Interviewer: The target is the Helicase/UvrB N-terminal domain-containing protein from Actinomycetota.

Its sequence is: MSLIAIDGRAGAGKTTLAASIFEELSAENTVAVIHMDDLYDGWENALSERLTQTLESIVKSHQNKVSFEIDIFNWQSMSFDSKRVMHPVDILILEGVGAGQKVVRDAGATLYWLDIDAEVGIQRVLNRDGNQIALQMKQWQIAQEIHFLRDKTRENAEHIQSSPA

The starting minibinder is: STNFDSLTLDELIEILFQMLEAKEAGDTARFNELFDKLKEAMAKAPGNGGEKDAETVRKYMAQ

A model of the two together, with the target as the first chain:
């Protein structure tokens, strides 16, 4: 049973890297990906104790080879309104801001950090999703930086990679 | 320029780091001084998110 975490600032290309690793490893393994976006309780509570406790439960169930449920956040309704059943897999990939935090590293995850300038990352998100979310992304950037400084996520990464251009 | 025109992102990160150090040391006076600097800098930024930005910092530092 292997555990992979992919973390880094918004806009760094974490989802693309997760998809690439998923495709590579699925040839010889059962693989699943969990996206942090599905686990956040909205923007303002994304990087909270709730996320940490959810990740602790996920990694514990994975290590014990037991099926589990996760509540999925619906960004239209702004609520957790569906569930995903997770069956045991050989390799679990956790992807997103907060995926590489201490509880996940302590469970033995291999942590990949995607490095990007915060301003570049923000601009990529705004180019993709529209400038109307600029205030939300500014506030999200502040939350990310405080989380990364407190958790020391980057300093504890096993692999640090530059975000592709 | 960015949404942080009165602060570079590097300056913001430095202030956040010092606030975290002050909190962990129990140095409430220094924490409050740093937060006042941050509020002042955020109030000068273009747009009207400065108050919300300060509350975001307070929220995450209180954890």
């Amino acid at each position: 049973m292997s555990l992979i975490a992919i973390d880094g600032r918004a806009g760094a290309g974490k989802t693309t890297l997760a998809a690439s690793i998923f495709e590579e490893l699925s040839a010889e393994n059962t693989v699943a990906v969990i996206h942090m976006d599905d686990l956040y309780d909205g923007w303002e509570n994304a990087l909270s104790e709730r996320l940490t406790q959810t990740l602790e439960s996920i990694v514990k169930s994975h290590q014990n080879k037991v099926s589990f449920e996760i509540d999925i956040f619906n960004w239209q309704s702004m609520s957790f309104d569906s569930k995903r059943v997770m069956h045991p897999v050989d390799i679990l990939i956790l992807e997103g801001v907060g995926a590489g935090q201490k509880v996940v590293r302590d469970a033995g995850a291999t942590l990949y950090w995607l490095d990007i300038d915060a301003e570049v990352g923000i601009q990529r998100v705004l180019n993709r999703d529209g400038n109307q979310i600029a205030l939300q992304m500014k506030q999200w950037q502040i939350a990310q930086e405080i989380h990364f400084l407190r958790d020391k996520t980057r300093e504890n990464a096993e692999h640090i990679q530059s975000s592709p251009a | 320029s960015t949404n942080f025109d009165s602060l570079t992102l590097d300056e913001l990160i430095e202030i956040l780091f010092q606030m975290l150090e002050a909190k962990e040391a129990g140095d409430t006076a220094r924490f409050n001084e740093l937060f006042d600097k941050l509020k002042e800098a955020m109030a000068k930024a273009p747009g009207n998110g400065g108050e919300k930005d300060a509350e975001t910092v307070r929220k995450y530092m209180a954890q």

Designer: Every structure and effect here is a computed prediction, unconfirmed by experiment.

Interviewer: The binder's Phe17, in helix 1, rests against the target's Leu149. Is the effect of Phe17Lys on affinity positive, negative, or null?

Designer: Positive, and predicted to be large. Lysine keeps that contact, while the binder's Asp53 and Thr56 gain hydrogen bonds to the target's Gln139. Its long stem may cover the leucine while its charged tip suits the surrounding water. This mutant becomes the parent sequence, on which further mutations are made.

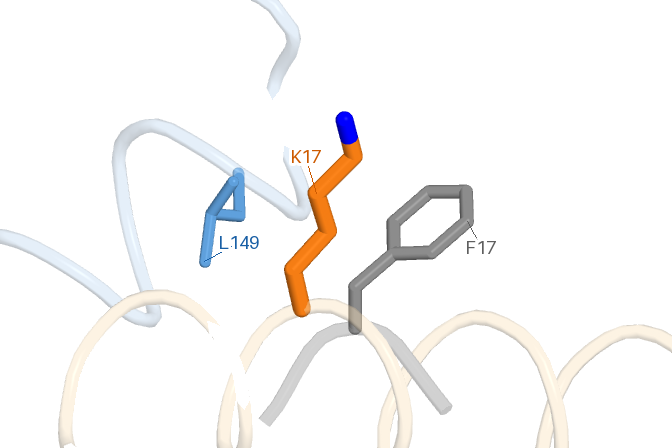
Phe17Lys beside the target's Leu149, with the old side chain gray, the new one orange and target residues blue. Each close-up shows one of several predicted models, with close polar atoms joined by dashes; the discussion ignores those that don't recur across predictions.

Interviewer: Phe4, in the binder's opening loop, touches the target's Lys138 and Ile142. Is Phe4Trp favorable for binding?

Designer: It is predicted to be neutral, so Phe4 stays. Tryptophan keeps Lys138 but loses Ile142, and its larger ring seems to add nothing.

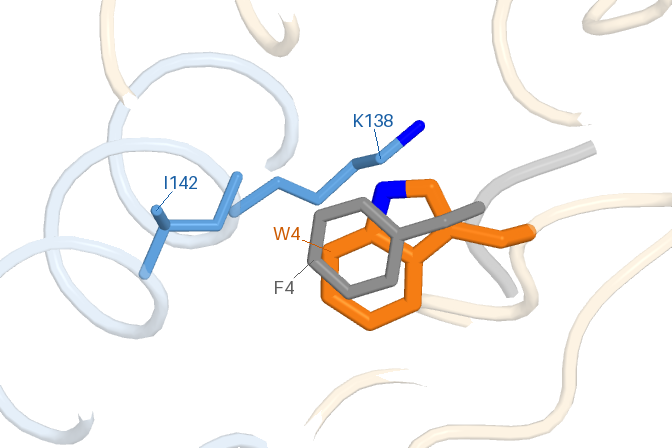
Phe4Trp with the target's Lys138 and Ile142.

Interviewer: The binder's Asp10, in helix 1, sits near another negative charge, the target's Asp117. Is Asp10Glu worth synthesizing for tighter binding?

Designer: Probably not; predicted binding is unchanged. Glutamate leaves the same charge near Asp117, so any repulsion presumably persists. Asp10 remains.

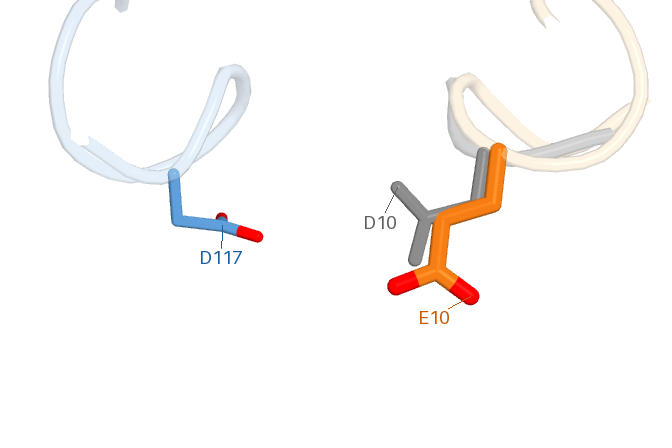
Asp10Glu near the target's Asp117.

Interviewer: Back to Phe4 and its contacts with the target's Lys138 and Ile142. After Phe4Met, how well does the binder bind?

Designer: About as well as before, by prediction. Methionine makes no lasting target contact, but the binder's Leu12 now reaches Ile142, which may compensate. The parent sequence stands.

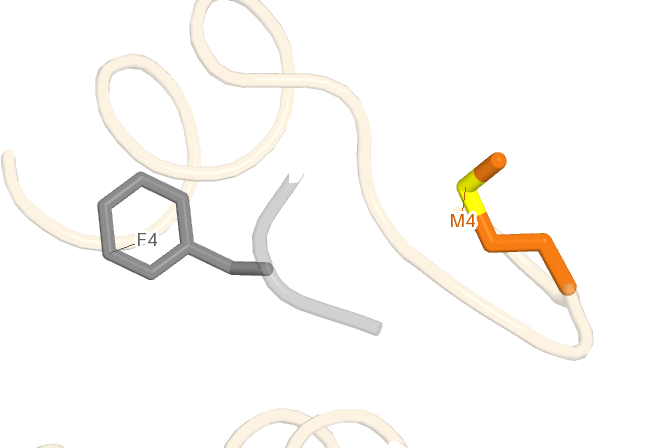
Phe4Met, with the old binder laid onto the new pose.

Interviewer: Leu16, in the binder's helix 1, lies against the target's Ile146. True or false: Leu16Met would favor binding.

Designer: False; predicted binding is far worse, so Leu16 stays. Methionine still meets Ile146, but the binder's Lys52 loses a salt bridge to the target's Glu44, and its Thr56 leaves the target's Ile142. In this sequence, the longer side chain may disturb how helix 3 sits.

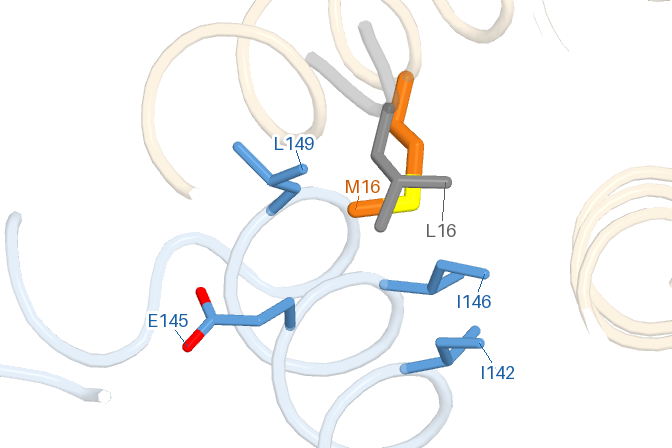
Leu16Met among the target's Ile142, Glu145, Ile146 and Leu149.

Interviewer: The binder's Lys17 leans on the target's Leu149. Tell me if Lys17Val compromises binding.

Designer: Yes, severely, in the prediction. Valine still touches Leu149, though the backbone hydrogen bond from the binder's Met61 to the target's Arg150 disappears. Both phenylalanine and valine trail lysine, suggesting that charge or flexibility matters here beyond hydrophobic contact. Lys17 is retained.

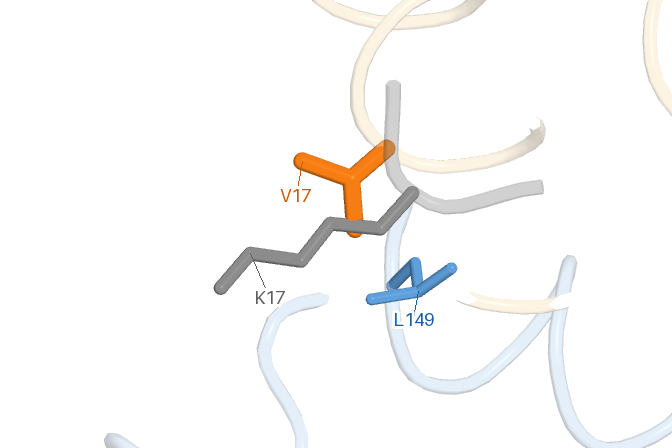
Lys17Val beside the target's Leu149.

Interviewer: In helix 3, the binder's Asp53 meets three target residues: Lys138 by a salt bridge, Gln139 by a hydrogen bond, and Ile142 by packing. Is the effect of Asp53Gln positive, negative, or null?

Designer: Positive for predicted affinity, and it joins the parent sequence. Glutamine lies against Lys138 and Ile142, giving up both polar links. A neutral amide may be easier to shield from water beside Ile142 than a carboxylate, outweighing the lost salt bridge.

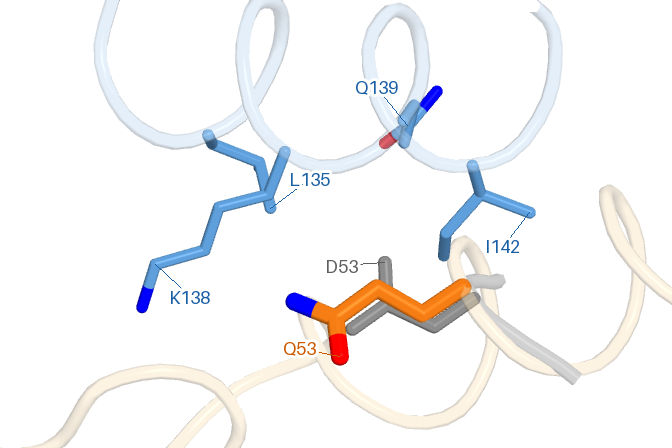
Asp53Gln with the target's Leu135, Lys138, Gln139 and Ile142.

Interviewer: One turn along, the binder's Thr56 also touches the target's Ile142. Is Thr56Tyr a favorable change?

Designer: No, it is predicted to be strongly unfavorable. Tyrosine reaches the target's Glu44, Gln139 and Ile142, but the binder's Lys52 and Gln53 lose their packing against Gln139 and Ile142, respectively. The ring probably crowds out its neighbors, and Thr56 stays.

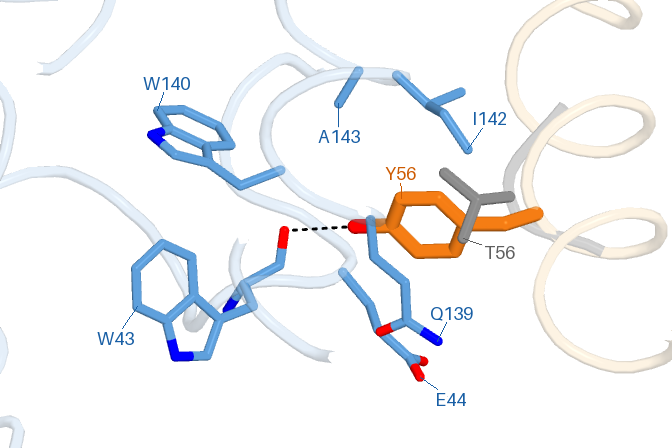
Thr56Tyr amid target residues including Glu44, Gln139 and Ile142.

Interviewer: Phe4Tyr adds a hydroxyl to the binder ring that meets the target's Lys138 and Ile142. Is it worth synthesizing for tighter binding?

Designer: Probably not; computed binding looks unchanged. Tyrosine keeps both contacts and adds a hydrogen bond to the backbone of Lys138, which may merely replace one to water. It is not carried forward.

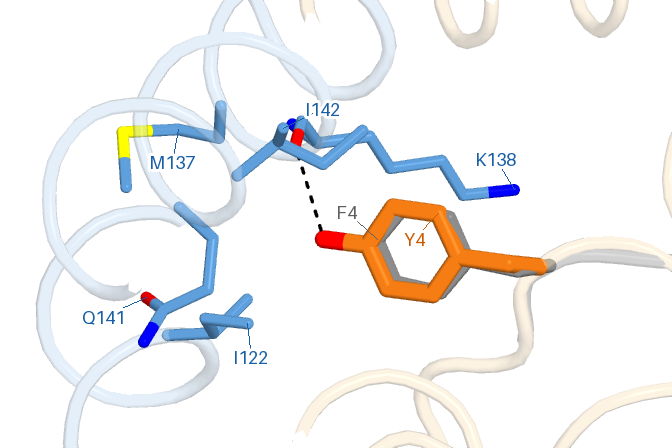
Phe4Tyr with the target's Ile122, Met137, Lys138, Gln141 and Ile142.

Interviewer: The binder's Leu20, in helix 1, contacts the target's Ile146, Leu149 and Arg150. After Leu20Val, how well does it bind?

Designer: Better, the prediction says, so Val20 enters the parent sequence. Valine keeps Leu149 and Arg150, while the binder's Val57 shifts from the target's Ile142 to Ile146. The binder's Glu24 gains a salt bridge to the target's Lys152, and its Thr56 a hydrogen bond to the target's Gln139. A shorter side chain may let the helices settle more snugly.

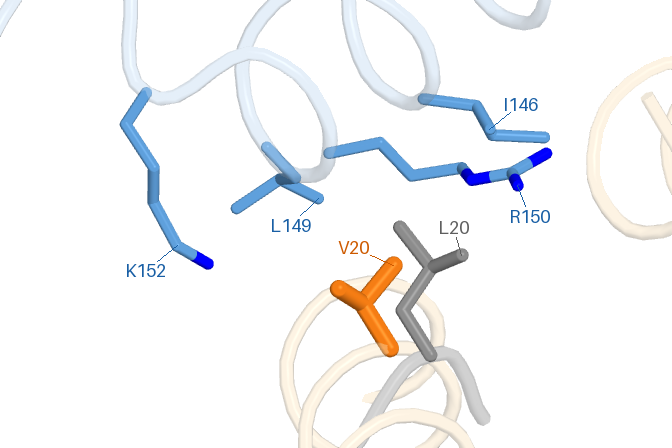
Leu20Val with the target's Ile146, Leu149, Arg150 and Lys152.

Interviewer: Gly49, in the binder's helix 3, only grazes the target's Gln139. True or false: Gly49Glu would favor binding.

Designer: False; binding is expected to be unaffected. Glutamate touches the target's Leu135 and pairs with its Lys138, but the binder's Lys52 loses the target's Glu44 and Gln139. Gains and losses may cancel, and the parent sequence is unchanged.

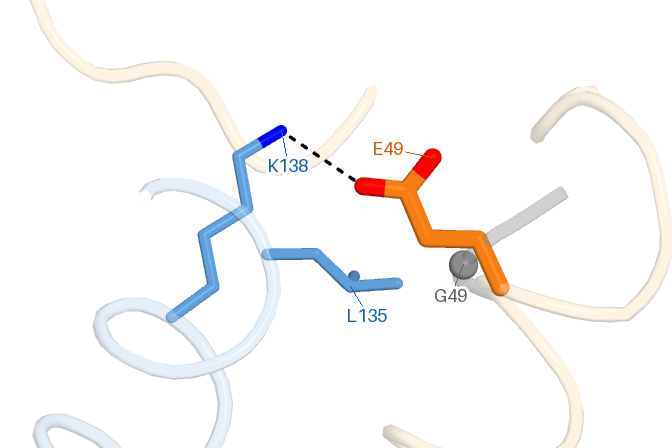
Gly49Glu beside the target's Leu135 and Lys138.

Interviewer: The binder's Val20 sits against the target's Leu149 and Arg150. Tell me if Val20Ile compromises binding.

Designer: Yes, predicted binding weakens, so valine stays. Isoleucine adds contact with the target's Ile146, but the binder's Met61 loses its backbone hydrogen bond to Arg150. Leucine and isoleucine both reach Ile146 and both fare worse, which suggests space is limited.

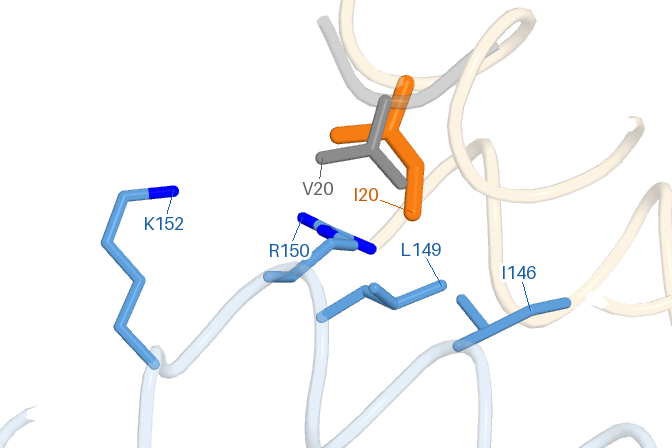
Val20Ile with the target's Ile146, Leu149, Arg150 and Lys152.

Interviewer: Early in helix 1, the binder's Leu9 covers the target's Ala118 and Glu119. Is the effect of Leu9Thr positive, negative, or null?

Designer: Null, as modelled. Threonine keeps both contacts; the binder's opening loop loses some grip while helix 3 gains some. A large hydrophobic residue seems unnecessary here, though Leu9 remains.

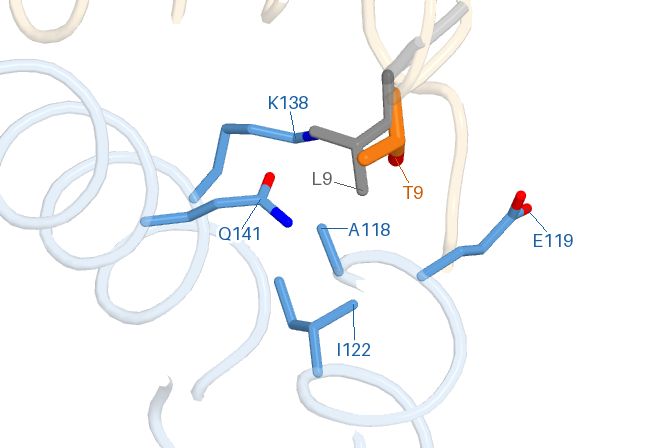
Leu9Thr near target residues including Ala118, Glu119 and Ile122.

Interviewer: The binder's Leu16 touches the target's Ile146, and its Gln53 the target's Ile142. Are Leu16Met and Gln53Arg favorable together?

Designer: The pair is predicted to be neutral, and neither is kept. Methionine spans the target's Ile142, Glu145 and Ile146, while arginine lies along its Lys138 and Ile142. Arginine might offset the earlier methionine penalty, but the parent sequence has also changed since then, so the cause is unresolved.

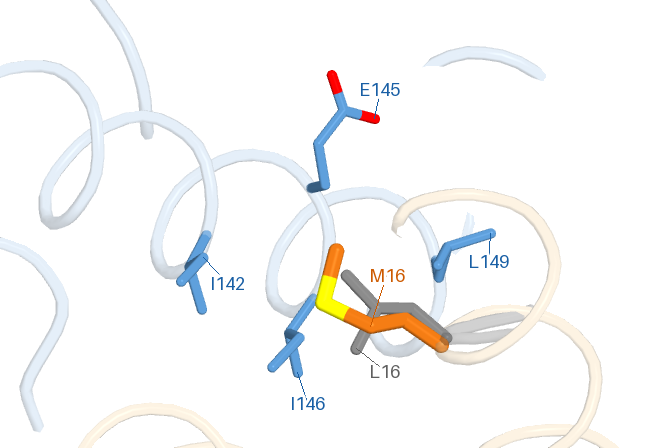
Leu16Met with the target's Ile142, Glu145, Ile146 and Leu149.

Interviewer: Asp5, in the binder's opening loop, has no stable target contact, and its Gly49 just brushes the target's Gln139. Is Asp5Gly with Gly49Glu worth synthesizing?

Designer: Likely yes; predicted binding improves, and both enter the parent sequence. Gly5 has no stable contact either, while Glu49 again meets the target's Leu135 and Lys138 at the expense of the binder's Lys52. Since Gly49Glu alone is neutral, Asp5Gly seems to matter, by itself or in combination. The contacts don't explain why.

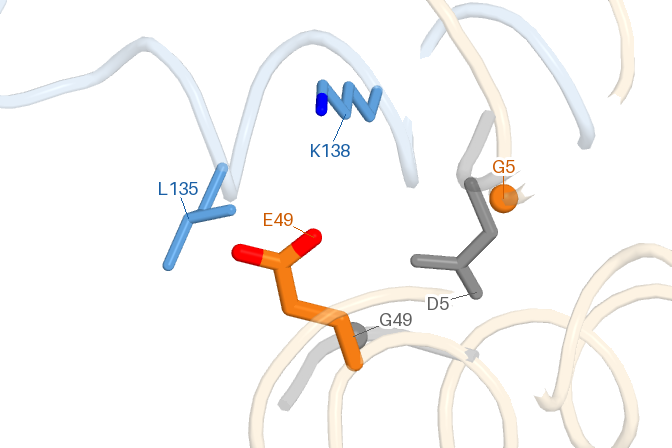
Gly49Glu and Asp5Gly, with the target's Leu135 and Lys138.

Interviewer: The binder's first residue, Ser1, hardly reaches the target's Glu119. After Ser1His, how well does it bind?

Designer: It is expected to bind about as well as before. Histidine makes the same glancing contact, so this end of the chain probably contributes little. Ser1 stays.

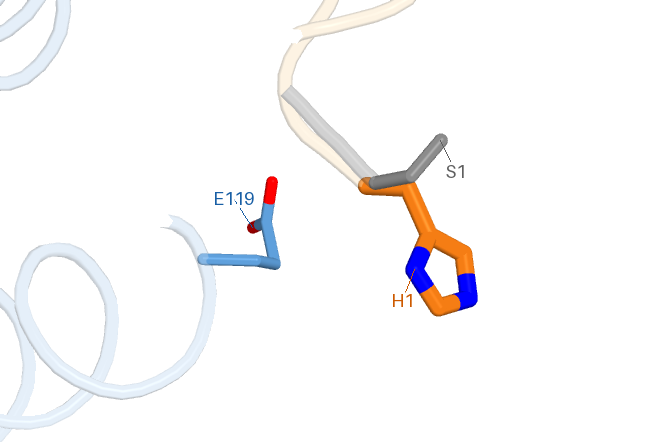
Ser1His near the target's Glu119.

Interviewer: Next door, the binder's Thr2 hydrogen-bonds to the target's Glu119 through backbone and side chain, and touches the target's Ile122 and Lys138. True or false: Thr2His would favor binding.

Designer: False; predicted binding is unaffected. Histidine keeps the backbone bond and Ile122, loses Lys138, and moves its side-chain hydrogen bond to the target's Gln123. That looks like an even trade, and Thr2 remains.

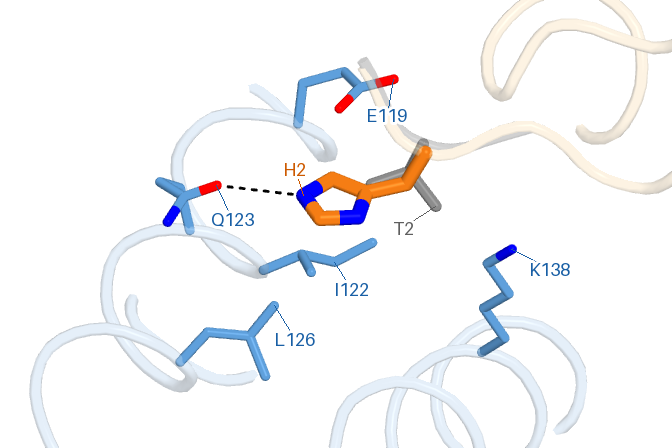
Thr2His among target residues including Glu119, Ile122, Gln123 and Lys138.

Interviewer: Ile13, in the binder's helix 1, rests on the target's Glu145. Tell me if Ile13Leu compromises binding.

Designer: No, modelled binding is about the same, so Ile13 stays. Leucine also meets Glu145, and the two isomers probably cover it similarly. The binder's Asp10 is no longer close to the target's Asp117, without evident benefit.

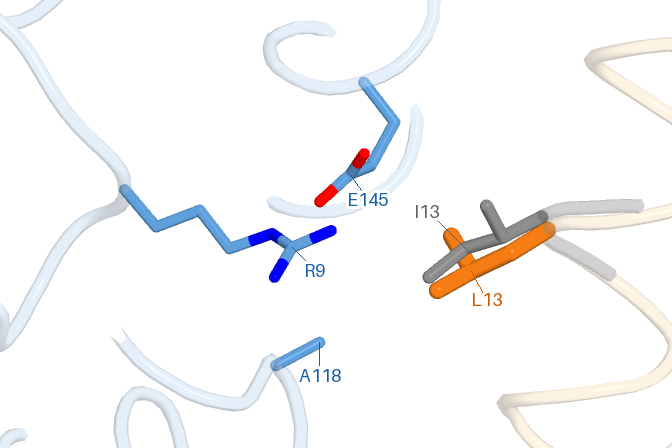
Ile13Leu with the target's Arg9, Ala118 and Glu145.

Interviewer: Which design comes out best overall?

Designer: The one carrying Asp5Gly, Phe17Lys, Leu20Val, Gly49Glu and Asp53Gln. It is predicted to bind far better than the start, with a confidently modelled interface.

Its sequence is: STNFGSLTLDELIEILKQMVEAKEAGDTARFNELFDKLKEAMAKAPGNEGEKQAETVRKYMAQ

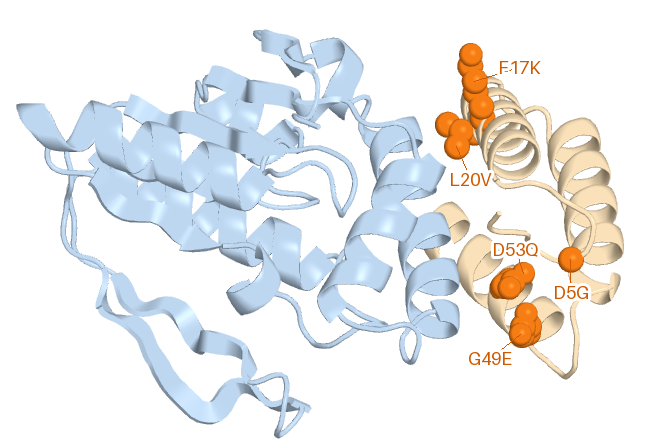
The final complex, with the target pale blue, the binder pale orange and side chains that differ from the start as orange spheres.

Interviewer: What does this target want from a binder?

Designer: The predictions favor two helices covering the target's hydrophobic Ile142, Ile146 and Leu149, with polar links around them. In helix 1, they prefer leucine at 16 against Ile146, long, charged lysine at 17 over Leu149, and compact valine at 20, with Glu24 pairing with the target's Lys152.

In helix 3, they favor neutral glutamine at 53 and small threonine at 56 beside the target's Ile142. Glutamate at 49 appears in an improvement only alongside glycine at 5. The binder's Val57, Tyr60 and Met61 cover the target's Ile146, and its Lys59 and Tyr60 hydrogen-bond to the backbone of the target's Glu44, although no mutant tests those positions.

Interviewer: And what should a binder avoid?

Designer: The predictions disfavor phenylalanine or valine at 17, leucine or isoleucine at 20, aspartate at 53, tyrosine at 56, and methionine introduced alone at 16. Binder positions 1, 2, 4, 9, 10 and 13 tolerate the mutations tried without gaining from them. At the center of this interface, the predictions favor side chains that leave room for their neighbors, even when a larger one would touch more of the target.